User: The target is the methylated-DNA-[protein]-cysteine S-methyltransferase DNA binding domain-containing protein from Gammaproteobacteria.

Target sequence: MNNTFDRFCLVLSQLPKGYVCSYGHLAKLAGLGGPRQSSQLLKHLPSDSTLPWYRVVNAQGKLADFVGADKQRLLLEAEGITFTSAGYIPRHYFL

Starting antibody Fv, numbered sequentially along each chain: VH: QVQLQQSGAELAKPGASVNLSCKASGYTFTDYDIHWVKQRPGQGLEWIGYIITEVGSASYNQQFKDKATLTADKSSSTAYMQLSRLTYEDSSVYYCARTGGIGWSDGSILAVWGTGTTVTVSS VL: DVLMTQIPLSLPVSLGDQASISCRSSQNLSDSSGSNFLEWYLQKPGQSPKLLIYKASNRASGVPDRFSGSGSGTDFTLKISRVEAEDLGVYYCFQGFHSPRTFGSGTKLEIK

Predicted starting complex, target first:
Amino acid sequence: MNNTFDRFCLVLSQLPKGYVCSYGHLAKLAGLGGPRQSSQLLKHLPSDSTLPWYRVVNAQGKLADFVGADKQRLLLEAEGITFTSAGYIPRHYFL
Amino acid sequence: QVQLQQSGAELAKPGASVNLSCKASGYTFTDYDIHWVKQRPGQGLEWIGYIITEVGSASYNQQFKDKATLTADKSSSTAYMQLSRLTYEDSSVYYCARTGGIGWSDGSILAVWGTGTTVTVSS
Amino acid sequence: DVLMTQIPLSLPVSLGDQASISCRSSQNLSDSSGSNFLEWYLQKPGQSPKLLIYKASNRASGVPDRFSGSGSGTDFTLKISRVEAEDLGVYYCFQGFHSPRTFGSGTKLEIK
């Protein structure tokens, strides 16, 4: 049994609607080595996982330039997050 | 079995609007995005946009932003595309397609395609 | 928009031949982990497109192993080791990494 992946998925499942968590903070909560491991475990979620991957952002609150960034923004806005005009997530949305 | 059944052929006049449907079965409709693709007669494929069925938010190819409107009805597991201000250039086959996965890396894979709807714009 | 250039546009073959189709993108399709966001679709005459290969090299469910995809970054190849009659149709590459998502112009695989 992979305790690291199971713990990561549990922590990820507990991220509340309307808030975001940095990769580094998620790593700390899940007992990982750092934000890069958070990113890797997110990539390894099963294709049918409904876990809230989109609630994880970088510490600056800017969405990465990657495949899903437009979907991530739409999902976060549907949960009540308002981005600044510069495209950042204000600090009061961070856990 | 996952299926996307599209509505039947549409014959319309220039300036009119049509509403195309894409009924999903065999899976949880709100878990997966629906994309739309245009194919002009004898030509290739153009990506129109997609809708996040769970929340009803859509994203569009800029070329179609003033042409297409995407919606979803959770209660009937049906996605819709309305085409407005039709011109002869809109005569095409239109496909819906479901993504291959829910999450981060599989959301662009068009894994299951609908049956296609032919729209003919003629005076 | 990312331009997807397919070569050749038409590929006449005899049954049993090897076939090779090239797709080049005007921008990089790899993410930071090395995953390539390039798909191949086959549209047989009178049918909807069907997913053949995803993420450059993975065969979709039910796709015979005579189909293989390779490449990375901007250059990708689809190979068919022994063409069968059911393989005839138009092959499209597709990128979903950059907005808007774009298809290649297509390669028609047809009998000589």
């Amino acid at each position: 049994m992979n305790n690291t992946f199971d713990r990561f998925c549990l922590v990820l499942s507990q991220l509340p609607k309307g808030y975001v968590c940095s990769y580094g903070h998620l790593a700390k909560l899940a007992g990982l080595g750092g934000p890069r491991q958070s990113s890797q475990l997110l990539k390894h979620l099963p294709s049918d996982s409904t876990l809230p991957w989109y609630r994880v952002v970088n510490a600056q609150g800017k969405l990465a330039d990657f495949v899903g960034a437009d979907k991530q923004r739409l999902l976060l806005e549907a949960e009540g997050i308002t981005f600044t005009s510069a495209g950042y997530i204000p600090r009061h949305y961070f856990l | 079995q996952v299926q996307l059944q599209q509505s039947g052929a549409e014959l319309a006049k220039p300036g009119a609007s049509v509403n195309l449907s894409c009924k999903a079965s065999g899976y949880t409709f709100t878990d997966y995005d629906i994309h739309w693709v245009k194919q002009r007669p004898g030509q290739g494929l153009e990506w129109i946009g997609y809708i996040i069925t769970e929340v009803g938010s859509a994203s569009y190819n800029q070329q179609f932003k003033d042409k297409a409107t995407l919606t979803a009805d959770k209660s009937s597991s049906t996605a819709y595309m309305q085409l407005s201000r039709l011109t002869y250039e809109d005569s095409s086959v239109y496909y819906c397609a479901r993504t291959g996965g829910i999450g981060w890396s599989d959301g662009s894979i068009l894994a299951v395609w609908g049956t296609g709807t032919t729209v003919t714009v003629s005076s | 928009d990312v331009l997807m250039t397919q070569i050749p546009l038409s590929l006449p073959v005899s049954l049993g031949d090897q076939a090779s189709i090239s797709c080049r993108s005007s921008q990089n399709l790899s993410d930071s982990s090395g995953s390539n966001f390039l798909e191949w679709y086959l549209q047989k005459p009178g049918q909807s497109p069907k997913l053949l290969i995803y993420k450059a090299s993975n065969r979709a469910s039910g796709v015979p192993d005579r189909f293989s995809g390779s490449g990375s970054g901007t250059d990708f190849t689809l190979k068919i080791s022994r063409v069968e009659a059911e393989d005839l149709g138009v092959y499209y590459c597709f990128q979903g990494f950059h907005s808007p998502r774009t298809f290649g112009s297509g390669t028609k695989l047809e009998i000589k």

Expert: All structures and outcomes here are model predictions, untested by experiment.

User: Give a verdict on the heavy-chain mutant H:I52V+H:I102S+H:W104V: tighter, looser, or the same binding?

Expert: Looser, by prediction, so the starting antibody remains the working design. H:V52 keeps the target's K71 but loses L74 and L75 (target residues carry no prefix). H:V104 keeps W53 but loses K43 and F66. H:S102 adds hydrogen bonds to the S47 and S49 backbones while giving up D48 and K71. Reduced hydrophobic coverage probably outweighs the new polar contacts.

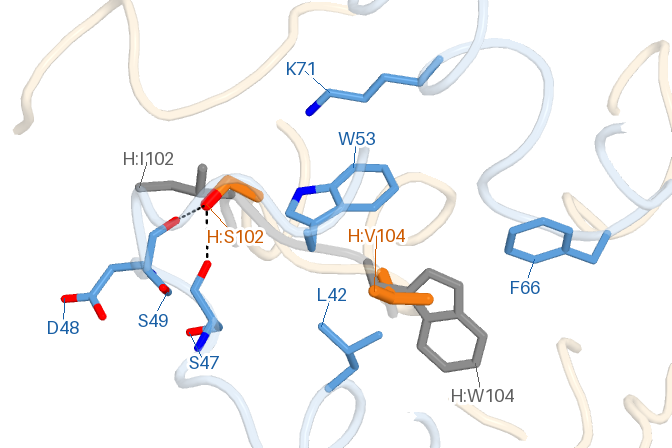
H:I102S and H:W104V, with old side chains gray, new ones orange, and target residues including S47, W53 and F66 blue. Here and below, any dashes link polar atoms that lie close in one sampled model; only those that persist from model to model count as bonds in the text.

User: Might H:S57L+H:I102L be expected to bind more poorly?

Expert: Yes, far poorer binding is expected. In the working design, H:S57 rests on L74, while H:I102 lies against D48 and makes backbone hydrogen bonds with S47 and K71. The mutant cannot be placed reliably on the target, so contacts cannot show which leucine is responsible.

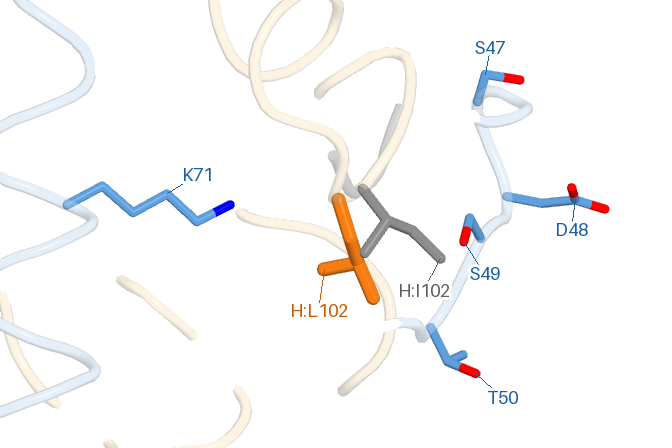
H:I102L beside target S47, D48 and K71.

User: Is H:G103L+L:F37Y+L:R101K, which also changes the light chain, a stronger binder than the working design?

Expert: Yes, it is predicted to be stronger, and it becomes the working design. H:G103 in CDR-H3 only grazes S47 and W53, whereas leucine settles against L45 and S47. L:Y37 keeps the contact with V67, and L:K101 loses the arginine's faint touch on D70. Elsewhere, H:W104 gains V67 and G68 and H:Y50 gains L74, though H:I102 loses its bond to K71. Filling space beside the target loop plausibly helps, but no substitution is isolated.

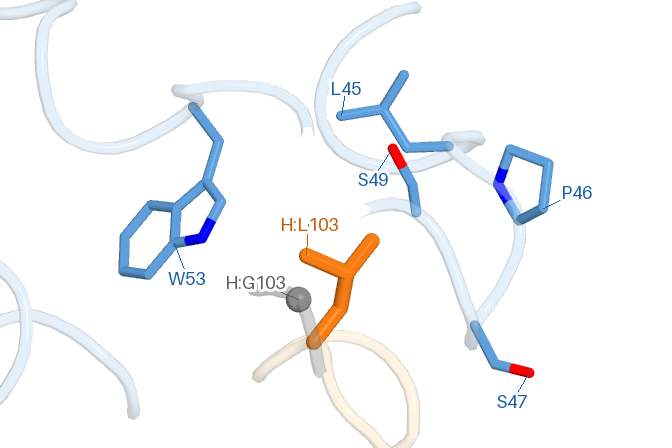
H:G103L beside target L45, S47 and W53.

User: Does H:S57G+L:S99A push affinity up or down?

Expert: Down, and steeply, in the prediction. Glycine removes the small CDR-H2 side chain that rests on L74, leaving only a marginal contact. Neither version of L:99 engages the target steadily. Lost packing or a more flexible CDR-H2 could be the cause.

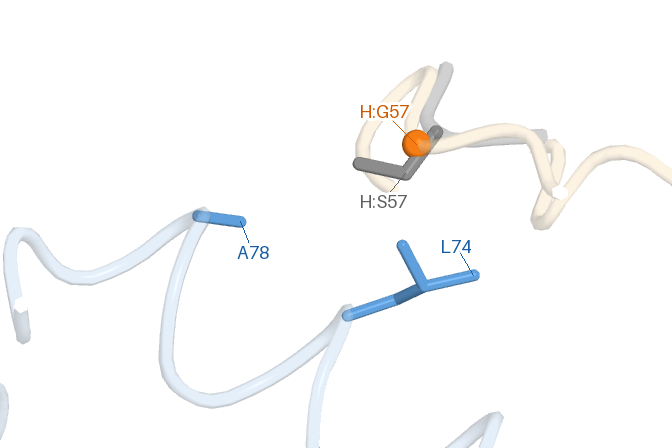
H:S57G beside target L74 and A78.

User: Verdict on H:S59L+H:I102E+H:S105L?

Expert: Neutral, as modelled, so it is not carried forward. H:L59 trades a hydrogen bond to D70 for packing on D70 and L74. H:E102 leaves D48 for a salt bridge with K71, contact with W53 and a backbone bond to S47. H:L105 reaches K43, L45 and S47, where serine only skims K43. Losses may offset these gains, including the packing of H:D33 on K71, H:Y50 on L74 and H:L103 on L45.

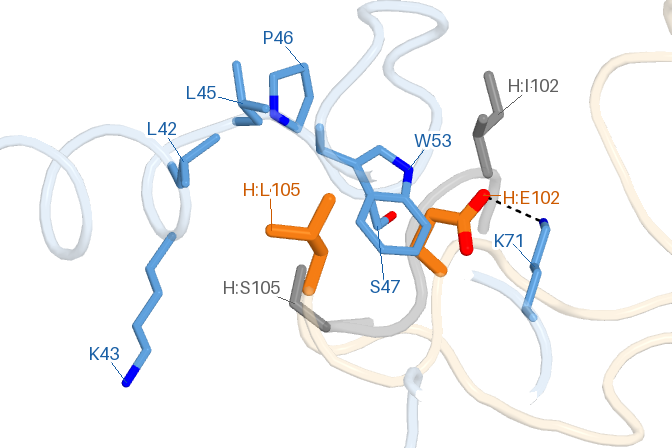
H:I102E and H:S105L near target K43, L45 and K71, with the old binder overlaid on the new pose.

User: Tighter, looser, or the same for H:V55L+H:W104I+H:I109L?

Expert: Much looser, the model suggests. In the working design, H:V55 sits against the helix at L75 and A78, H:W104 spans K43, W53 and F66 through G68, and H:I109 brushes V67. No trustworthy arrangement emerges for the mutant. Isoleucine probably cannot replace the broad indole ring, though either leucine may also contribute.

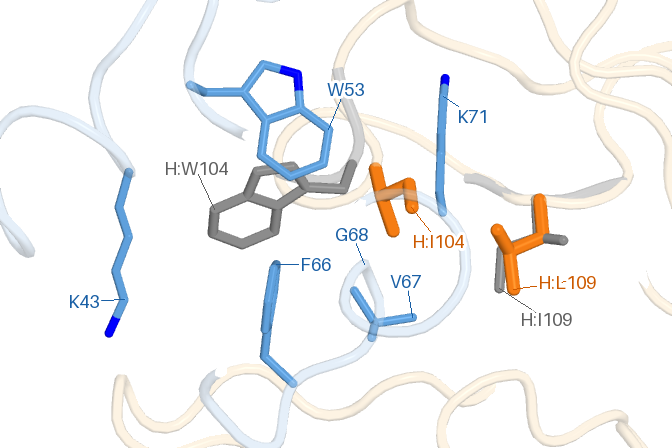
H:W104I and H:I109L overlaid on the earlier design's pose, near target W53, F66 and V67.

User: Might H:S105W+L:F97W bind more poorly?

Expert: No, predicted binding is similar, and the working design stays. H:W105 picks up W53 in place of serine's slight contact with K43. L:W97 in CDR-L3 covers F66 and V67 just as phenylalanine does. The extra aromatic bulk brings no evident net benefit in this pairing.

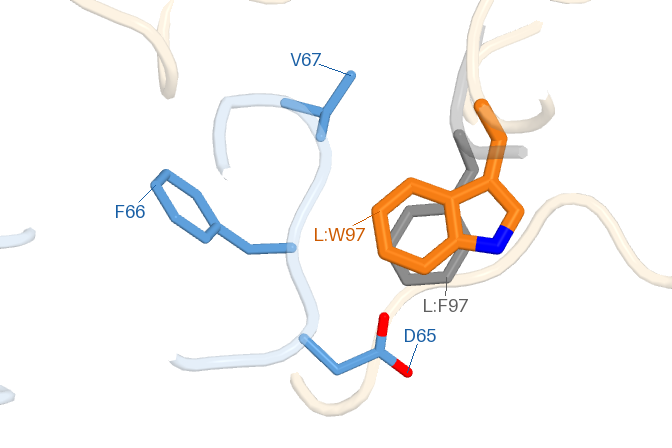
L:F97W beside target D65, F66 and V67.

User: Is H:Y50A+L:Y37E+L:F97M stronger than the working design?

Expert: No, it is predicted to be far weaker, with no dependable binding geometry. Alanine removes the H:Y50 side chain that hydrogen-bonds to D70 and the K71 backbone and leans on L74. The light-chain substitutions remove the rings covering F66 and V67. These aromatics seem important as a group, and a charged glutamate probably suits nonpolar V67 badly.

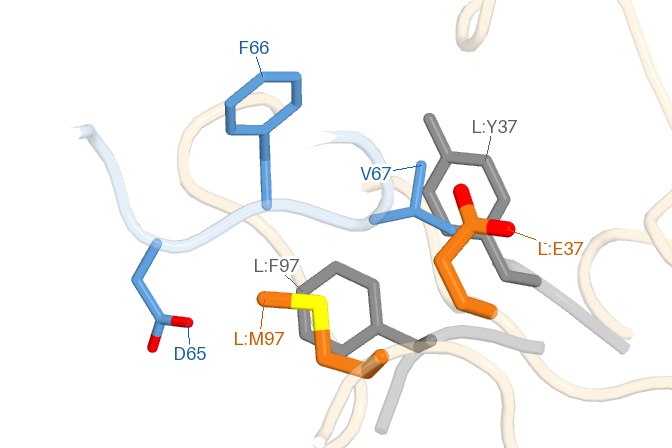
L:F97M and L:Y37E beside target D65, F66 and V67.

User: Verdict on H:S59N+H:W104M?

Expert: Strongly detrimental, by prediction. H:N59 loses serine's hydrogen bond to D70. H:M104 touches V67 and K71 but gives up K43, W53, F66 and G68. H:Y50 also slips off L74, and H:L103 off S47. A flexible chain seems a poor stand-in for the flat tryptophan, although the lost hydrogen bond may matter too.

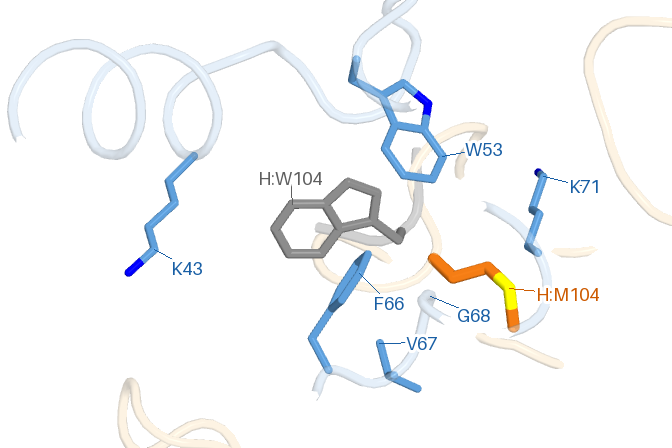
H:W104M among target W53, F66, V67 and K71.

User: Give a verdict on H:V55H+L:Y37I: tighter, looser, or the same?

Expert: Far looser, as computed. H:H55 keeps L75 but loses A78, and nearby H:S57 loses L74. L:I37 still meets V67, while H:I102 gains S47 and L:F97 gains D65. The larger, more polar histidine may fit this hydrophobic helix face poorly, and losing the tyrosine may add to the cost.

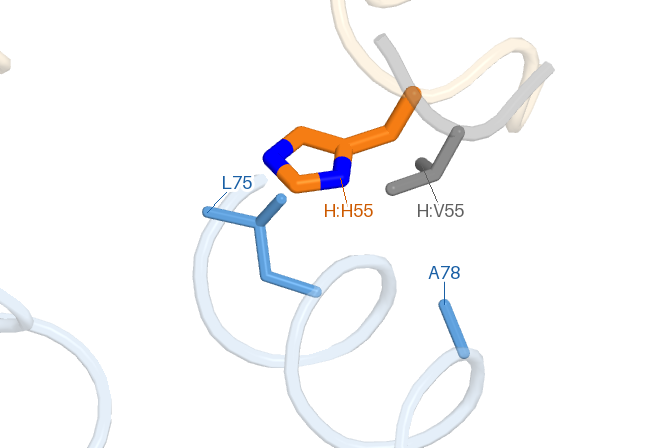
H:V55H beside target L75 and A78.

User: Which way does H:D33E+L:Y37D move affinity?

Expert: Sharply down, in the model. The contacts do not explain it: H:E33 in CDR-H1 keeps the K71 salt bridge, L:D37 still meets V67, and CDR-H3 even gains hydrogen bonds to K71 and S47. Burying a carboxylate against valine could be costly, as could accommodating the longer glutamate.

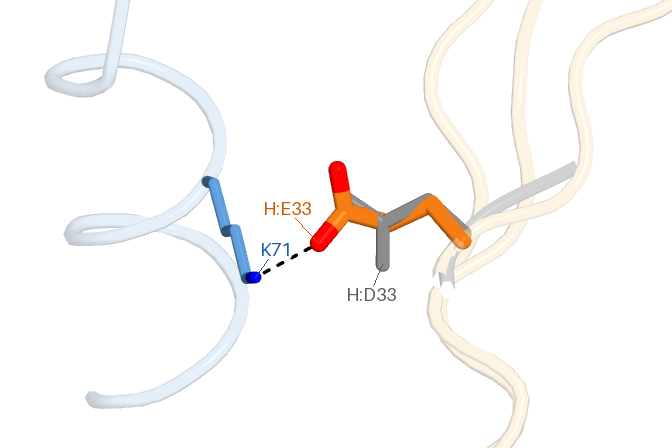
H:D33E beside target K71.

User: Might H:S57A+L:S33I+L:Y37F bind more poorly?

Expert: Yes, poorer binding is expected. L:I33 in CDR-L1 turns a glancing contact with K43 into real packing, and L:F37 stays on V67, but H:A57 hardly reaches L74. Every substitution here removes a hydroxyl. The loosened L74 contact echoes the glycine mutant, hinting that serine suits H:57.

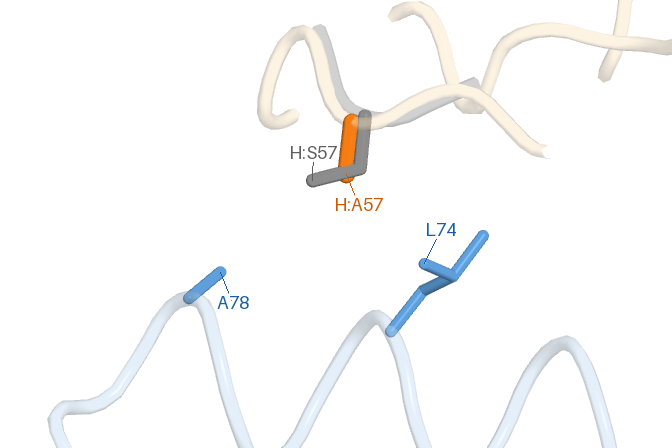
H:S57A beside target L74 and A78.

User: Is H:A58W+L:Y37L a stronger binder than the working design?

Expert: No, far weaker by prediction. H:W58 only skims L74, as alanine does, and L:L37 retains V67, so the contacts offer little explanation. Tryptophan might disturb CDR-H2, or L:37 might need tyrosine's shape as well as a hydrophobic surface.

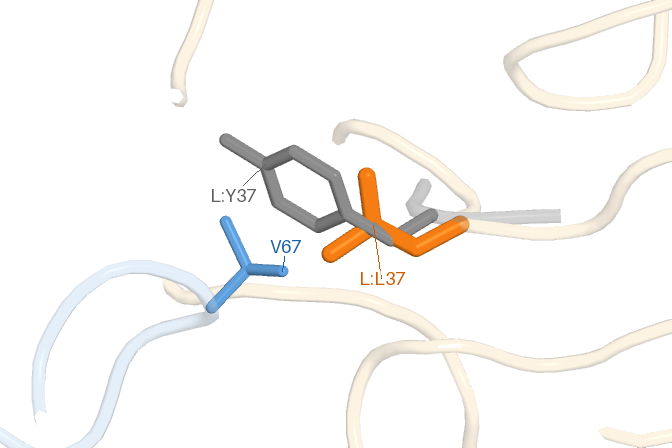
L:Y37L beside target V67.

User: Verdict on H:D31N+H:I102K+H:S105W?

Expert: Beneficial, as modelled, and this becomes the working design. Where serine only grazes K43, H:W105 lies against L42, K43, L45 and W53 and hydrogen-bonds to the K43 backbone. H:K102 exchanges D48 packing for a backbone bond to K71, and H:D33 loses its packing on K71 while keeping the salt bridge. H:31 has no steady contact either way. H:S105W also appears in a neutral mutant, so its partners seem to matter, perhaps by changing how CDR-H3 sits.

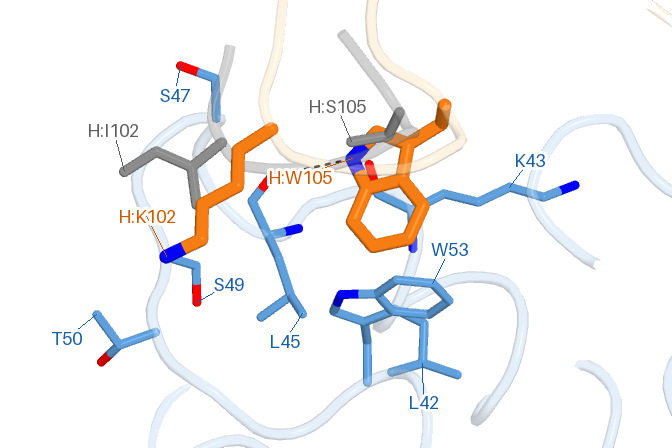
H:I102K and H:S105W near target L42, K43, L45 and W53.

User: Tighter, looser, or the same for H:W105K+L:S99A?

Expert: Tighter, the model predicts, and both substitutions join the working design. H:K105 keeps K43 and L45, releases L42 and W53, and hydrogen-bonds to the backbone of L45 instead of K43. H:W104 gains L42, although H:K102 loses its K71 bond and H:L103 eases off L45 and S47. The slimmer lysine may give H:W104 room while still holding the loop. L:A99 makes no steady contact, and its presence here points to H:S57G as the likelier problem in their earlier pairing.

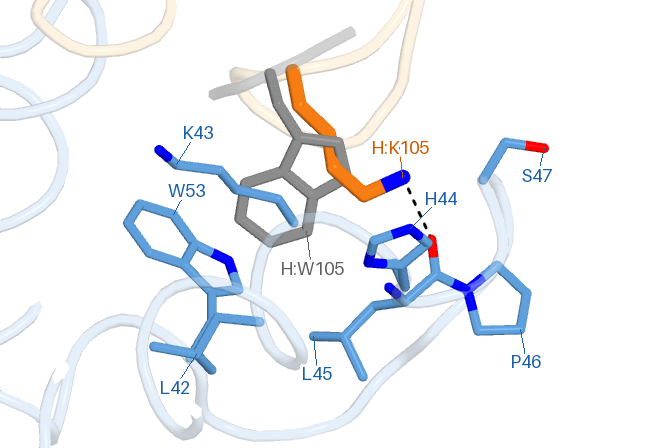
H:W105K beside target L42, K43, L45 and W53.

User: Does H:W104L+H:K105M+H:D106L push affinity up or down?

Expert: Far down, by prediction. H:L104 keeps only V67, losing L42, W53, F66 and G68. H:M105 lacks lysine's amine and loses both the L45 backbone bond and the packing on K43 and L45. H:L106 adds K43 to its S47 contact, H:L103 gains W53 and H:K102 regains K71, but these apparently cannot compensate.

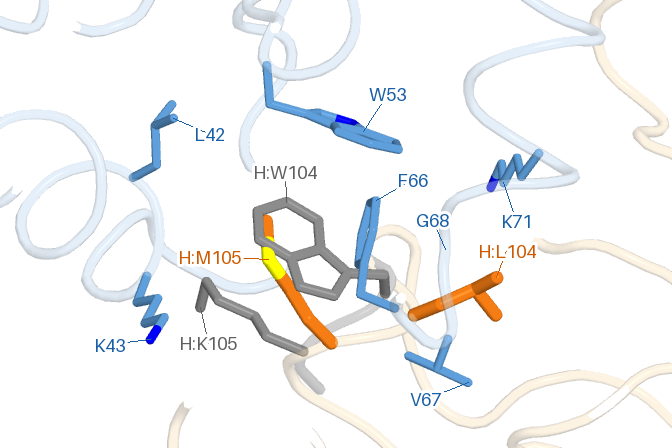
H:W104L and H:K105M near target L42, K43, W53 and V67.

User: Might H:S57Y+H:L103F+H:W104R be expected to bind more poorly?

Expert: Yes, much poorer binding is expected, and the complex has no reliable pose. Large rings replace the serine on L74 and the leucine lightly touching the loop around S47. Arginine puts a charge where tryptophan covers the largely nonpolar patch around W53, F66 and V67. Crowding and charge burial are both plausible causes.

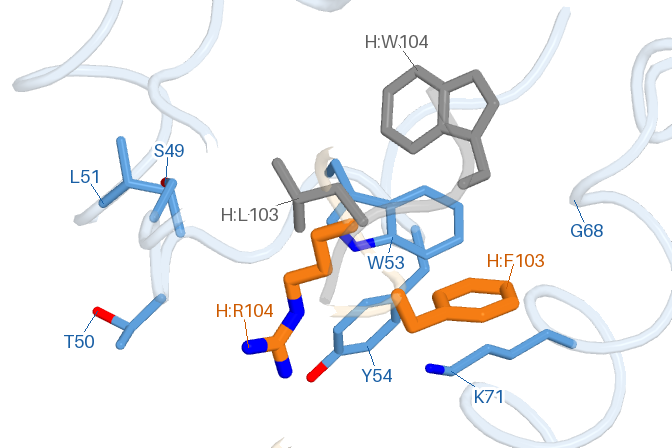
H:W104R and H:L103F overlaid on the earlier design's pose, near target S49, W53, G68 and K71.

User: Which design is best overall?

Expert: The working design reached with H:W105K+L:S99A. Relative to the start it carries H:D31N+H:I102K+H:G103L+H:S105K+L:F37Y+L:S99A+L:R101K. It is predicted to bind far better, with a confidently modelled interface.

Final sequence: VH: QVQLQQSGAELAKPGASVNLSCKASGYTFTNYDIHWVKQRPGQGLEWIGYIITEVGSASYNQQFKDKATLTADKSSSTAYMQLSRLTYEDSSVYYCARTGGKLWKDGSILAVWGTGTTVTVSS VL: DVLMTQIPLSLPVSLGDQASISCRSSQNLSDSSGSNYLEWYLQKPGQSPKLLIYKASNRASGVPDRFSGSGSGTDFTLKISRVEAEDLGVYYCFQGFHAPKTFGSGTKLEIK

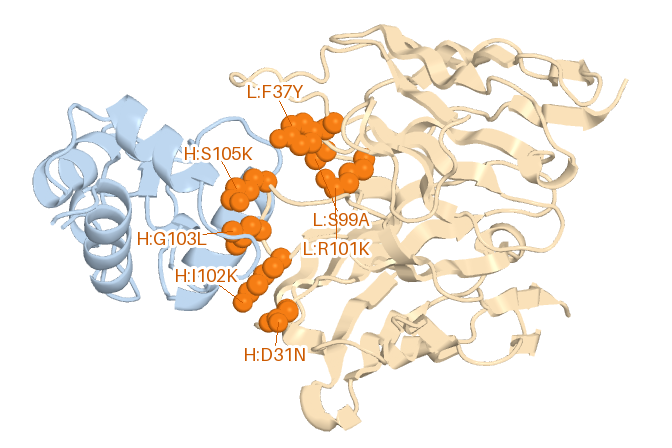
The final complex, with the target pale blue, the binder pale orange, and side chains that differ from the start as orange spheres.

User: What does this target want from a binder?

Expert: The predictions favor tryptophan at H:104, spread across L42, W53, F66, V67 and G68. Every mutant replacing it fares worse, though always alongside other substitutions. They also favor aromatics over V67: tyrosine at L:37 and phenylalanine at L:97, where tryptophan seems tolerated.

On the target helix, they favor H:D33 for the K71 salt bridge, H:Y50 and H:S59 for hydrogen bonds to D70, branched hydrophobic H:I52 and H:V55 across L74, L75 and A78, and a small serine at H:57.

The room for predicted improvement seems to lie mainly in CDR-H3, facing L42 through D48. The favored combination has lysine at H:102 against D48, leucine at H:103, and lysine at H:105, long enough to pack and donate a hydrogen bond to the target backbone, with H:D106 resting on S47.

The predictions argue against shrinking or charging H:104, putting acidic or aliphatic residues at L:37, and disturbing the compact H:55 and H:57 side chains. Added contacts alone do not ensure better predicted binding, particularly when they displace existing ones.